# Side-chain swaps in a minibinder against the SBT5.4 PA domain

The target is the PA domain of subtilisin-like protease SBT5.4 from Arabidopsis thaliana.

Target sequence: ANGNVTDALLCKKGSLDPKKVKGKILVCLRGDNARVDKGMQAAAAGAAGMVLCNDKASGNEIISDAHVLPASQIDYKDGETLFSYL

Starting binder: SSAVVMSREQLLDFAGRLFGSKKEVEKELKKIRKAYKKLKAKAKKSGEKKSNQEIINAALKEFGLPPVGSPVVSLAQVVIVFILAQLAAPR

Backbone model:
């Protein structure tokens, strides 16, 4: 069930390779570290923006955060659609 | 298990799949970009200090779209995050 959730998917400190992330839109899964921390890690790695995807537990709960980079949050179902596409 | 990233092209392709036409998504983005540029020039001329996000949200409002970071967020806003990223980049 949770075998594919990694520190990089959660956008945790130390998990993001700047060479891969720089200039790209980073996709982060909600969970563990704070939402605003994920944005800070994305910016530090050079992301141009972040899409924050809810996990199943958070469902359709969307919270407006003051992120340090351009960001948008999407609900669990939309996140599943995005991950299936990728 | 590396980071999950999207290029500009992947984002536009995905948005096109969701809304039925990549061309229509690109057309709408062009309109929003035009509105953003007009509003940015207006803010500069008036001396009013507005963040890029405030100006983008004003442009979105002209098209009846919710602001970035709205509690009611749809996949359409994934495309808007892309626009913000491109417009916010320093020169």
């Amino acid at each position: 069930a949770n075998g594919n959730v990694t520190d990089a998917l959660l956008c945790k400190k130390g998990s993001l390779d700047p060479k891969k992330v720089k200039g790209k839109i980073l996709v982060c899964l909600r969970g563990d570290n704070a939402r605003v921390d994920k944005g800070m890690q994305a910016a530090a790695a050079g992301a141009a923006g972040m899409v924050l995807c809810n996990d199943k537990a958070s469902g359709n709960e969307i919270i407006s955060d003051a992120h340090v980079l351009p960001a948008s949050q999407i609900d669990y179902k939309d996140g599943e659609t995005l991950f299936s596409y990728l | 298990s590396s980071a999950v990233v999207m290029s500009r092209e992947q984002l536009l392709d995905f948005a096109g799949r969701l809304f039925g036409s990549k061309k229509e998504v690109e057309k709408e983005l062009k309109k929003i970009r035009k509105a953003y540029k007009k509003l940015k020039a207006k803010a500069k001329k008036s001396g009013e200090k507005k963040s890029n996000q405030e100006i983008i949200n004003a442009a979105l409002k002209e098209f009846g779209l919710p602001p970035v970071g709205s509690p009611v967020v749809s996949l359409a806003q994934v495309v808007i995050v892309f626009i913000l990223a491109q417009l916010a980049a320093p020169r």

All structures and binding effects here are computed predictions, not experimental measurements.

## Round 1: V73R

Q: Binder loop residue V73 rests against target I62. Does V73R damage the interface?

A: No, binding is predicted to hold, and the starting design remains the baseline. R73 forms a salt bridge with target D78, but the binder shifts and loses its hydrogen bond to target S64, perhaps cancelling the benefit.

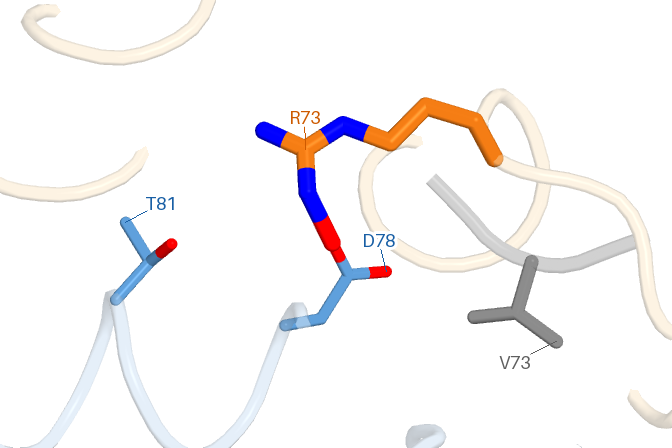
V73R near target D78 and T81, with the old binder overlaid on the new pose (old side chain gray, new orange, target blue). Here and below, any dashes link polar atoms that lie close in one sampled model; the discussion ignores those that don't recur across predictions.

## Round 2: S2N and G69N

Q: In the binder's loops, S2 hydrogen-bonds to target K20, and G69's backbone to target S64. Would S2N with G69N make the complex more or less stable?

A: Slightly more stable, by prediction, so both enter the baseline. N2 only grazes the target, while N69 keeps the backbone bond. Replacing flexible glycine may steady that loop.

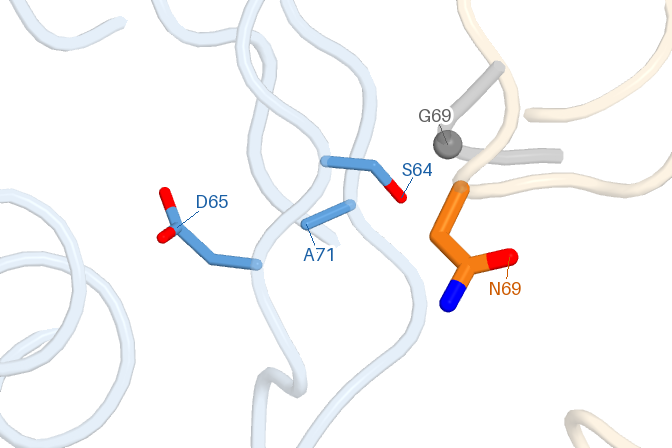
G69N beside target S64, D65 and A71.

## Round 3: Q53R and L75I

Q: On the binder's third helix, Q53 brushes target L69, P70 and A71; on its fourth, L75 contacts target I74, D78 and T81. Would Q53R with L75I hurt the binder's grip?

A: No, modelled binding holds steady, and the baseline stays. R53 hydrogen-bonds to the target backbone at D65 and H67, while I75 keeps only D78 of its former partners, possibly an even trade.

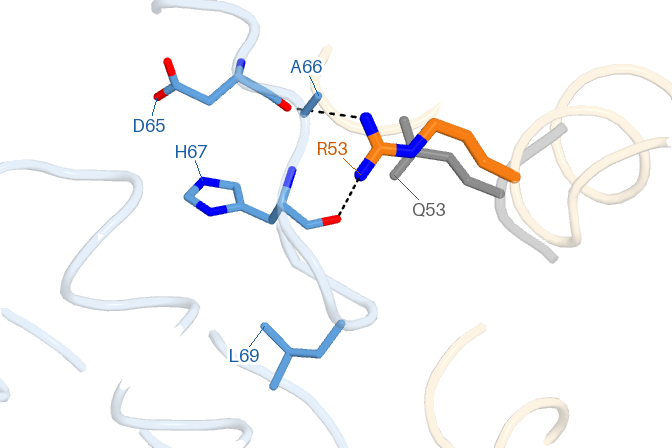
Q53R near target D65, A66, H67 and L69, with the old binder overlaid.

## Round 4: V68Y and Q86T

Q: Binder loop residue V68 touches target P70 and A71. The binder's helical Q86 meets target K24 and I25 and hydrogen-bonds to G23's backbone. Does V68Y with Q86T beat the baseline?

A: No, they are predicted to be on par, and neither swap is kept. Y68 retains P70 and adds a backbone bond to target S72; the shorter T86 retains only I25. These changes may offset each other.

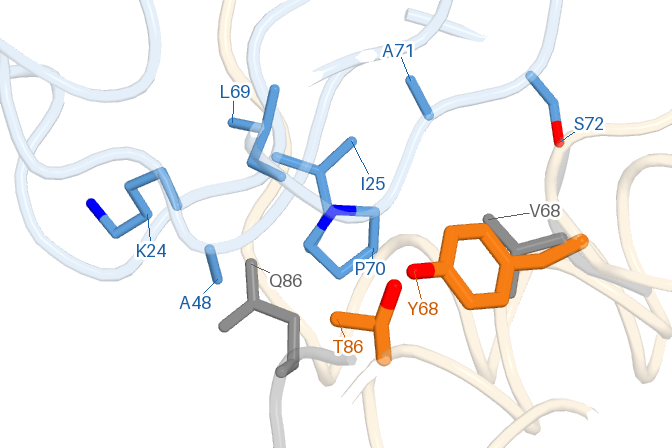
V68Y and Q86T among target K24, I25, P70 and S72.

## Round 5: Q53R and V68S

Q: Binder Q53 skims target L69 through A71, and binder V68 leans on P70 and A71. Does Q53R with V68S damage the interface?

A: No, binding is expected to hold; the baseline is unchanged. Both new side chains make only glancing contact, but fresh packing on target I62 and S64 may compensate.

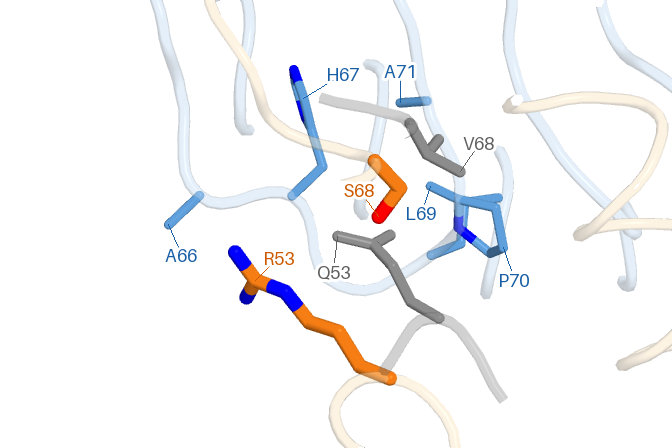
V68S and Q53R around target A66, H67, P70 and A71.

## Round 6: N2S

Q: Binder N2 lightly touches target T6, A8 and K20. Would reverting it with N2S make the complex more or less stable?

A: About equally stable in the prediction, so N2 stays. Serine makes similarly faint contact, suggesting that round 2's small gain owes more to G69N.

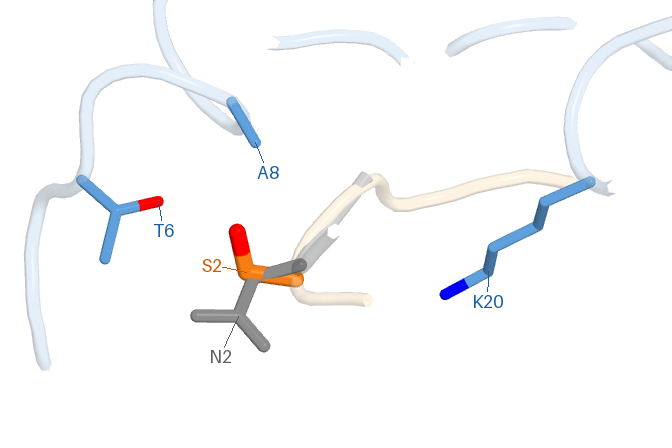
N2S near target T6, A8 and K20.

## Round 7: N69S and L75V

Q: Binder N69 bonds through its backbone to target S64, and binder L75 lies against target I74, D78 and T81. Would N69S with L75V loosen the grip?

A: No, predicted binding is steady, and the baseline stands. The binder repositions, and S69 bonds to the target backbone at H67 and A71, perhaps making up for the smaller V75, which has no lasting contact.

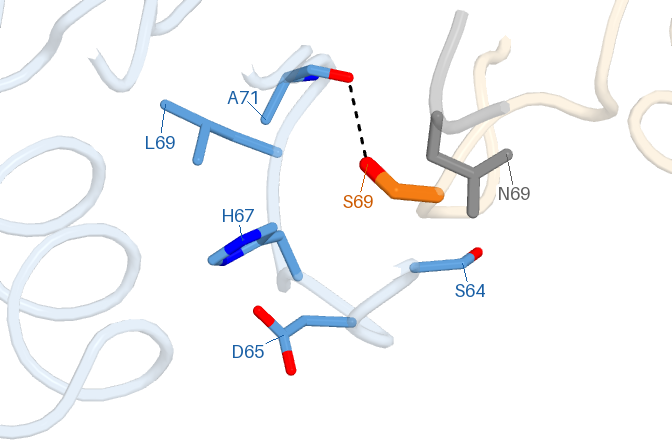
N69S with target S64, H67 and A71.

## Round 8: Q10H and V73I

Q: On the binder's first helix, Q10's backbone bonds to target Y85; binder V73 now lacks a consistent partner. Is the version with Q10H and V73I a better binder?

A: No, it is computed to match the baseline and is set aside. H10 keeps the bond and I73 merely brushes target S72 and Q73. A backbone bond plausibly depends little on the side chain.

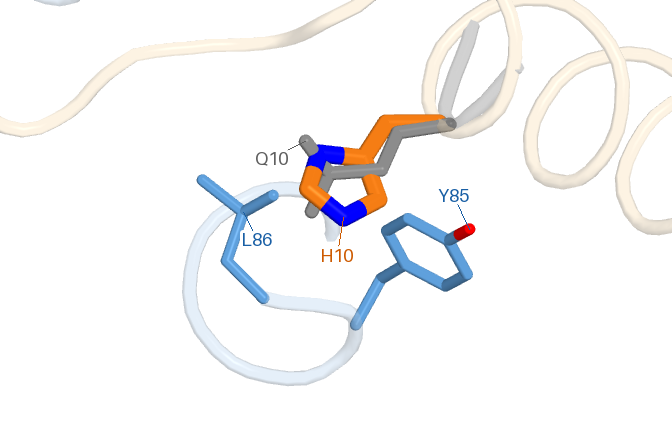
Q10H beside target Y85 and L86.

## Round 9: V68M and P90A

Q: Binder V68 sits on target P70 and A71, while binder P90, ending the fourth helix, has no regular contact. Does V68M with P90A damage the interface?

A: No, predicted binding improves greatly, and both join the baseline. M68 keeps valine's partners and adds a backbone bond to target S72; A90 stays unengaged. Binder Q53 now bonds to the target backbone at H67 and L69.

Y68 also bonds to S72 in round 4, so that bond alone seems insufficient. Flexible methionine may help Q53 settle, though removing proline could also help the helix.

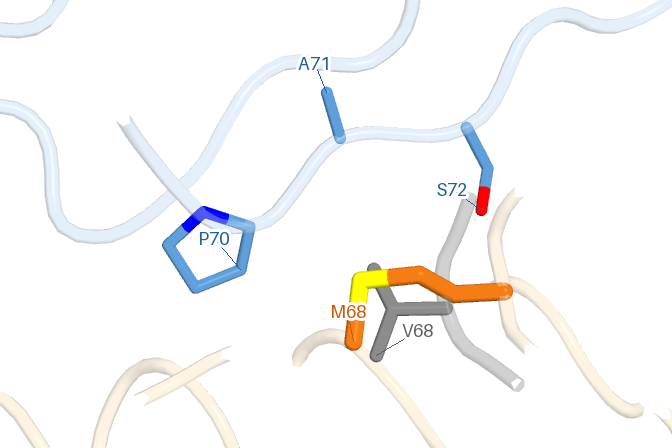
V68M against target P70, A71 and S72.

## Round 10: M6E and L75K

Q: Binder strand residue M6 pairs backbones with target I25 and contacts target L82, Y85 and L86. Binder L75 meets target I74, D78 and T81. Would M6E with L75K make the complex more or less stable?

A: Less stable, as modelled, so both are dropped. E6 and K75 form salt bridges with target K24 and D78, respectively, but strand pairing with target I25 and V27 disappears. Charge seems a poor substitute for that pairing and the nonpolar packing.

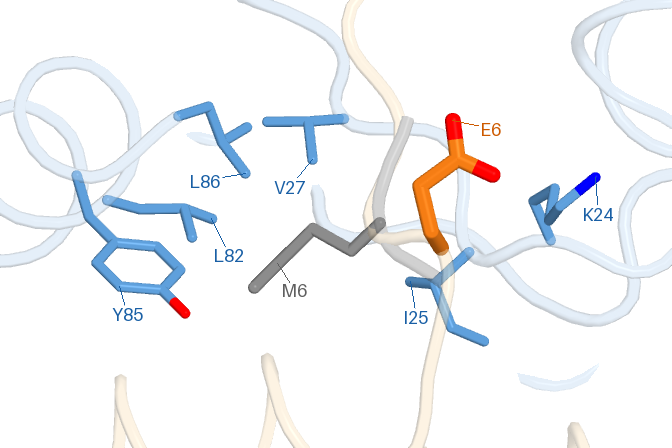
M6E among target K24, I25, V27, L82, Y85 and L86.

## Round 11: M68L and Q86L

Q: Binder M68 engages target P70 through S72; binder Q86 bonds to target G23 and touches I25 and A48. Would M68L with Q86L hurt the grip?

A: Yes, predicted binding weakens, and the baseline stays. Both leucines pack against the target, but hydrogen bonds to its S72, G23 and H67 vanish. Leucine lacks glutamine's amide and branches where methionine does not, so either swap could be responsible.

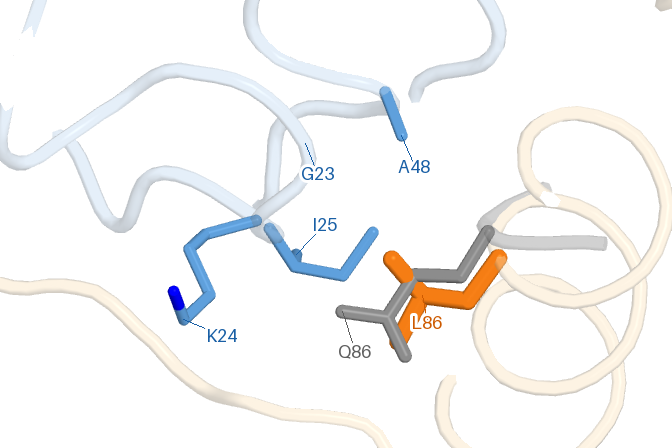
Q86L near target G23, K24, I25 and A48.

## Round 12: P71Q

Q: Binder loop residue P71 presses against target I62. Is the P71Q version a better binder than the baseline?

A: No, it is predicted to be far poorer, so proline stays. Q71 still touches I62, but binder Q53 loses its bond to target H67, and packing on target Y85 thins. Proline's rigid ring may set a loop shape that supports contacts elsewhere.

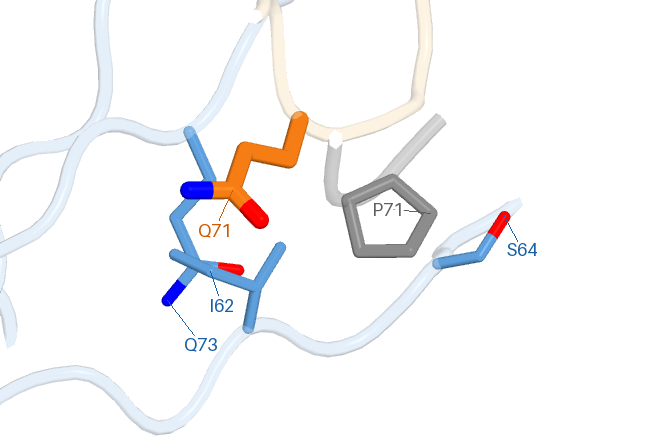
P71Q beside target I62, S64 and Q73.

## Round 13: L75Y

Q: Binder L75 nestles against target I74, D78 and T81. Does L75Y damage the interface?

A: Yes, binding is expected to suffer, so leucine remains. Y75 instead meets target N60, I62 and D75, hydrogen-bonding to N60's backbone, while binder A3 and V5 lose contacts with target K20. The ring may be too bulky for leucine's site.

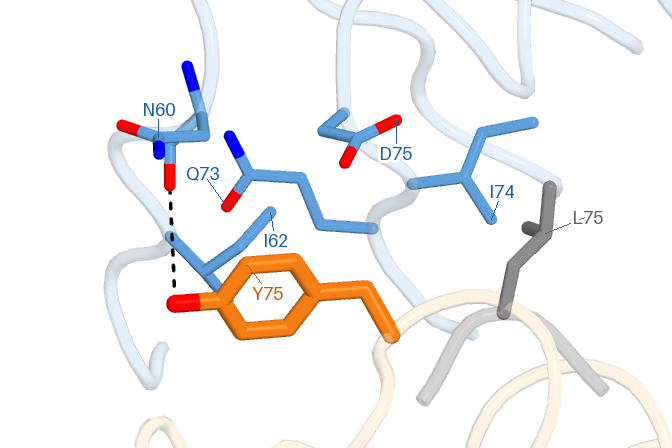
L75Y near target N60, I62 and D75, with the old binder overlaid.

## Round 14: V5W and M68L

Q: Binder strand residue V5 contacts target K20, V21, K24 and L26, and binder M68 spans target P70 through S72. Would V5W with M68L make the complex more or less stable?

A: Far less stable, by prediction, and neither is kept. Of those partners, W5 retains K24 and L26, and L68 just P70. Tryptophan may crowd the strand, but M68L also features in round 11's decline and could contribute.

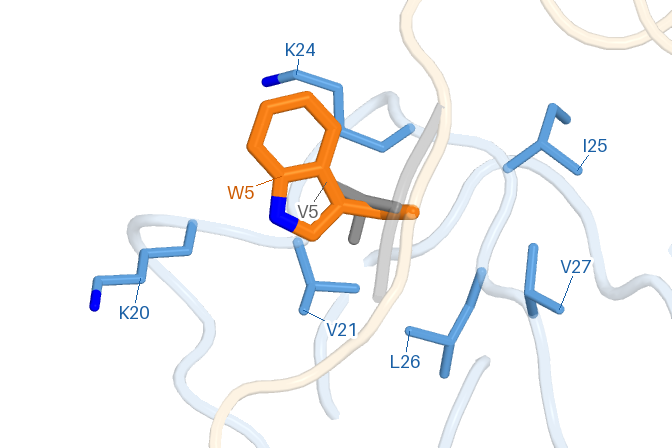
V5W among target K20, V21, K24 and L26.

## Round 15: F82M

Q: On the binder's fourth helix, F82 covers target I25, G49, M50, V51, A71 and S72. Would F82M hurt the grip?

A: No, the modelled grip improves greatly, making this the new baseline. M82 touches the same residues, so the contacts do not explain the gain. A flexible chain may fit this largely nonpolar patch better than a rigid ring.

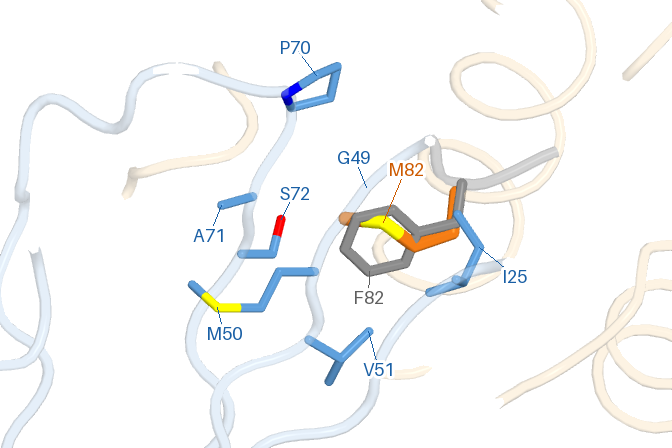
F82M against target I25, G49, M50, V51, A71 and S72.

## Round 16: V78Y and M82L

Q: Binder V78 meets target V51, S72 and I74; a helical turn away, M82 covers the patch around target I25 and V51. Does V78Y with M82L beat the baseline?

A: No, it is computed to bind far more poorly, and the baseline stands. Neither new residue keeps lasting target contact. Tyrosine's bulk, leucine's branching or both may unseat the helix.

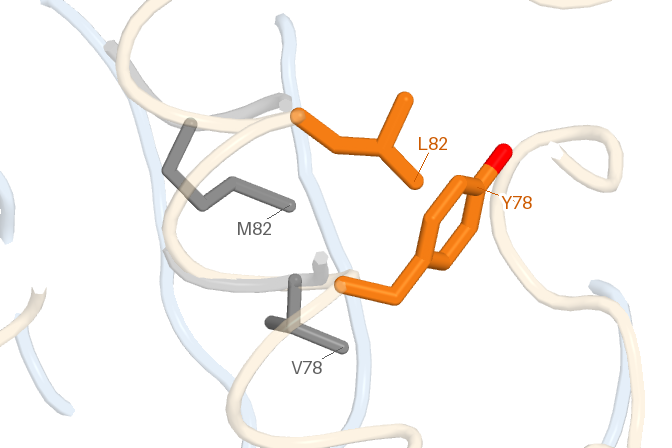
M82L and V78Y, with the old binder overlaid and no target residue close enough to draw.

## The design with S2N, V68M, G69N, F82M and P90A

The best design comes from round 15 and is predicted to bind far better than the start.

Final binder: SNAVVMSREQLLDFAGRLFGSKKEVEKELKKIRKAYKKLKAKAKKSGEKKSNQEIINAALKEFGLPPMNSPVVSLAQVVIVMILAQLAAAR

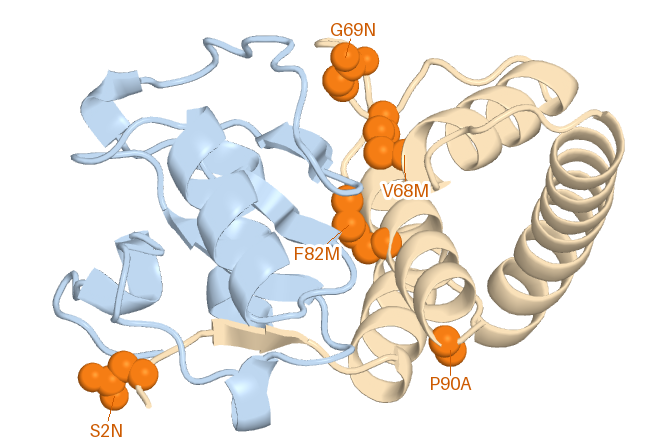
The final complex, with the target pale blue, the binder pale orange and changed side chains as orange spheres.

## What this target wants

The predictions favor a binder strand whose V4 and M6 pair with target V27 and I25, with compact valine at binder position 5 and a nonpolar chain at 6. Alongside it, binder Q10, D13, F14 and R17 gather around target Y85.

On the binder's fourth helix, they favor flexible methionine at 82, the clearest single-swap gain, with modest aliphatic residues at 75 and 78. In the preceding loop, proline at 71 appears important, and methionine at 68 is favored together with P90A. Binder Q53 and Q86 supply polar side chains that reach the target backbone, while binder positions 2, 10 and 73 seem tolerant.

The predictions disfavor P71Q and L75Y. Paired swaps also caution against large rings at binder positions 5 and 78, leucine in place of M68, M82 or Q86, and trading nonpolar packing at 6 and 75 for salt bridges.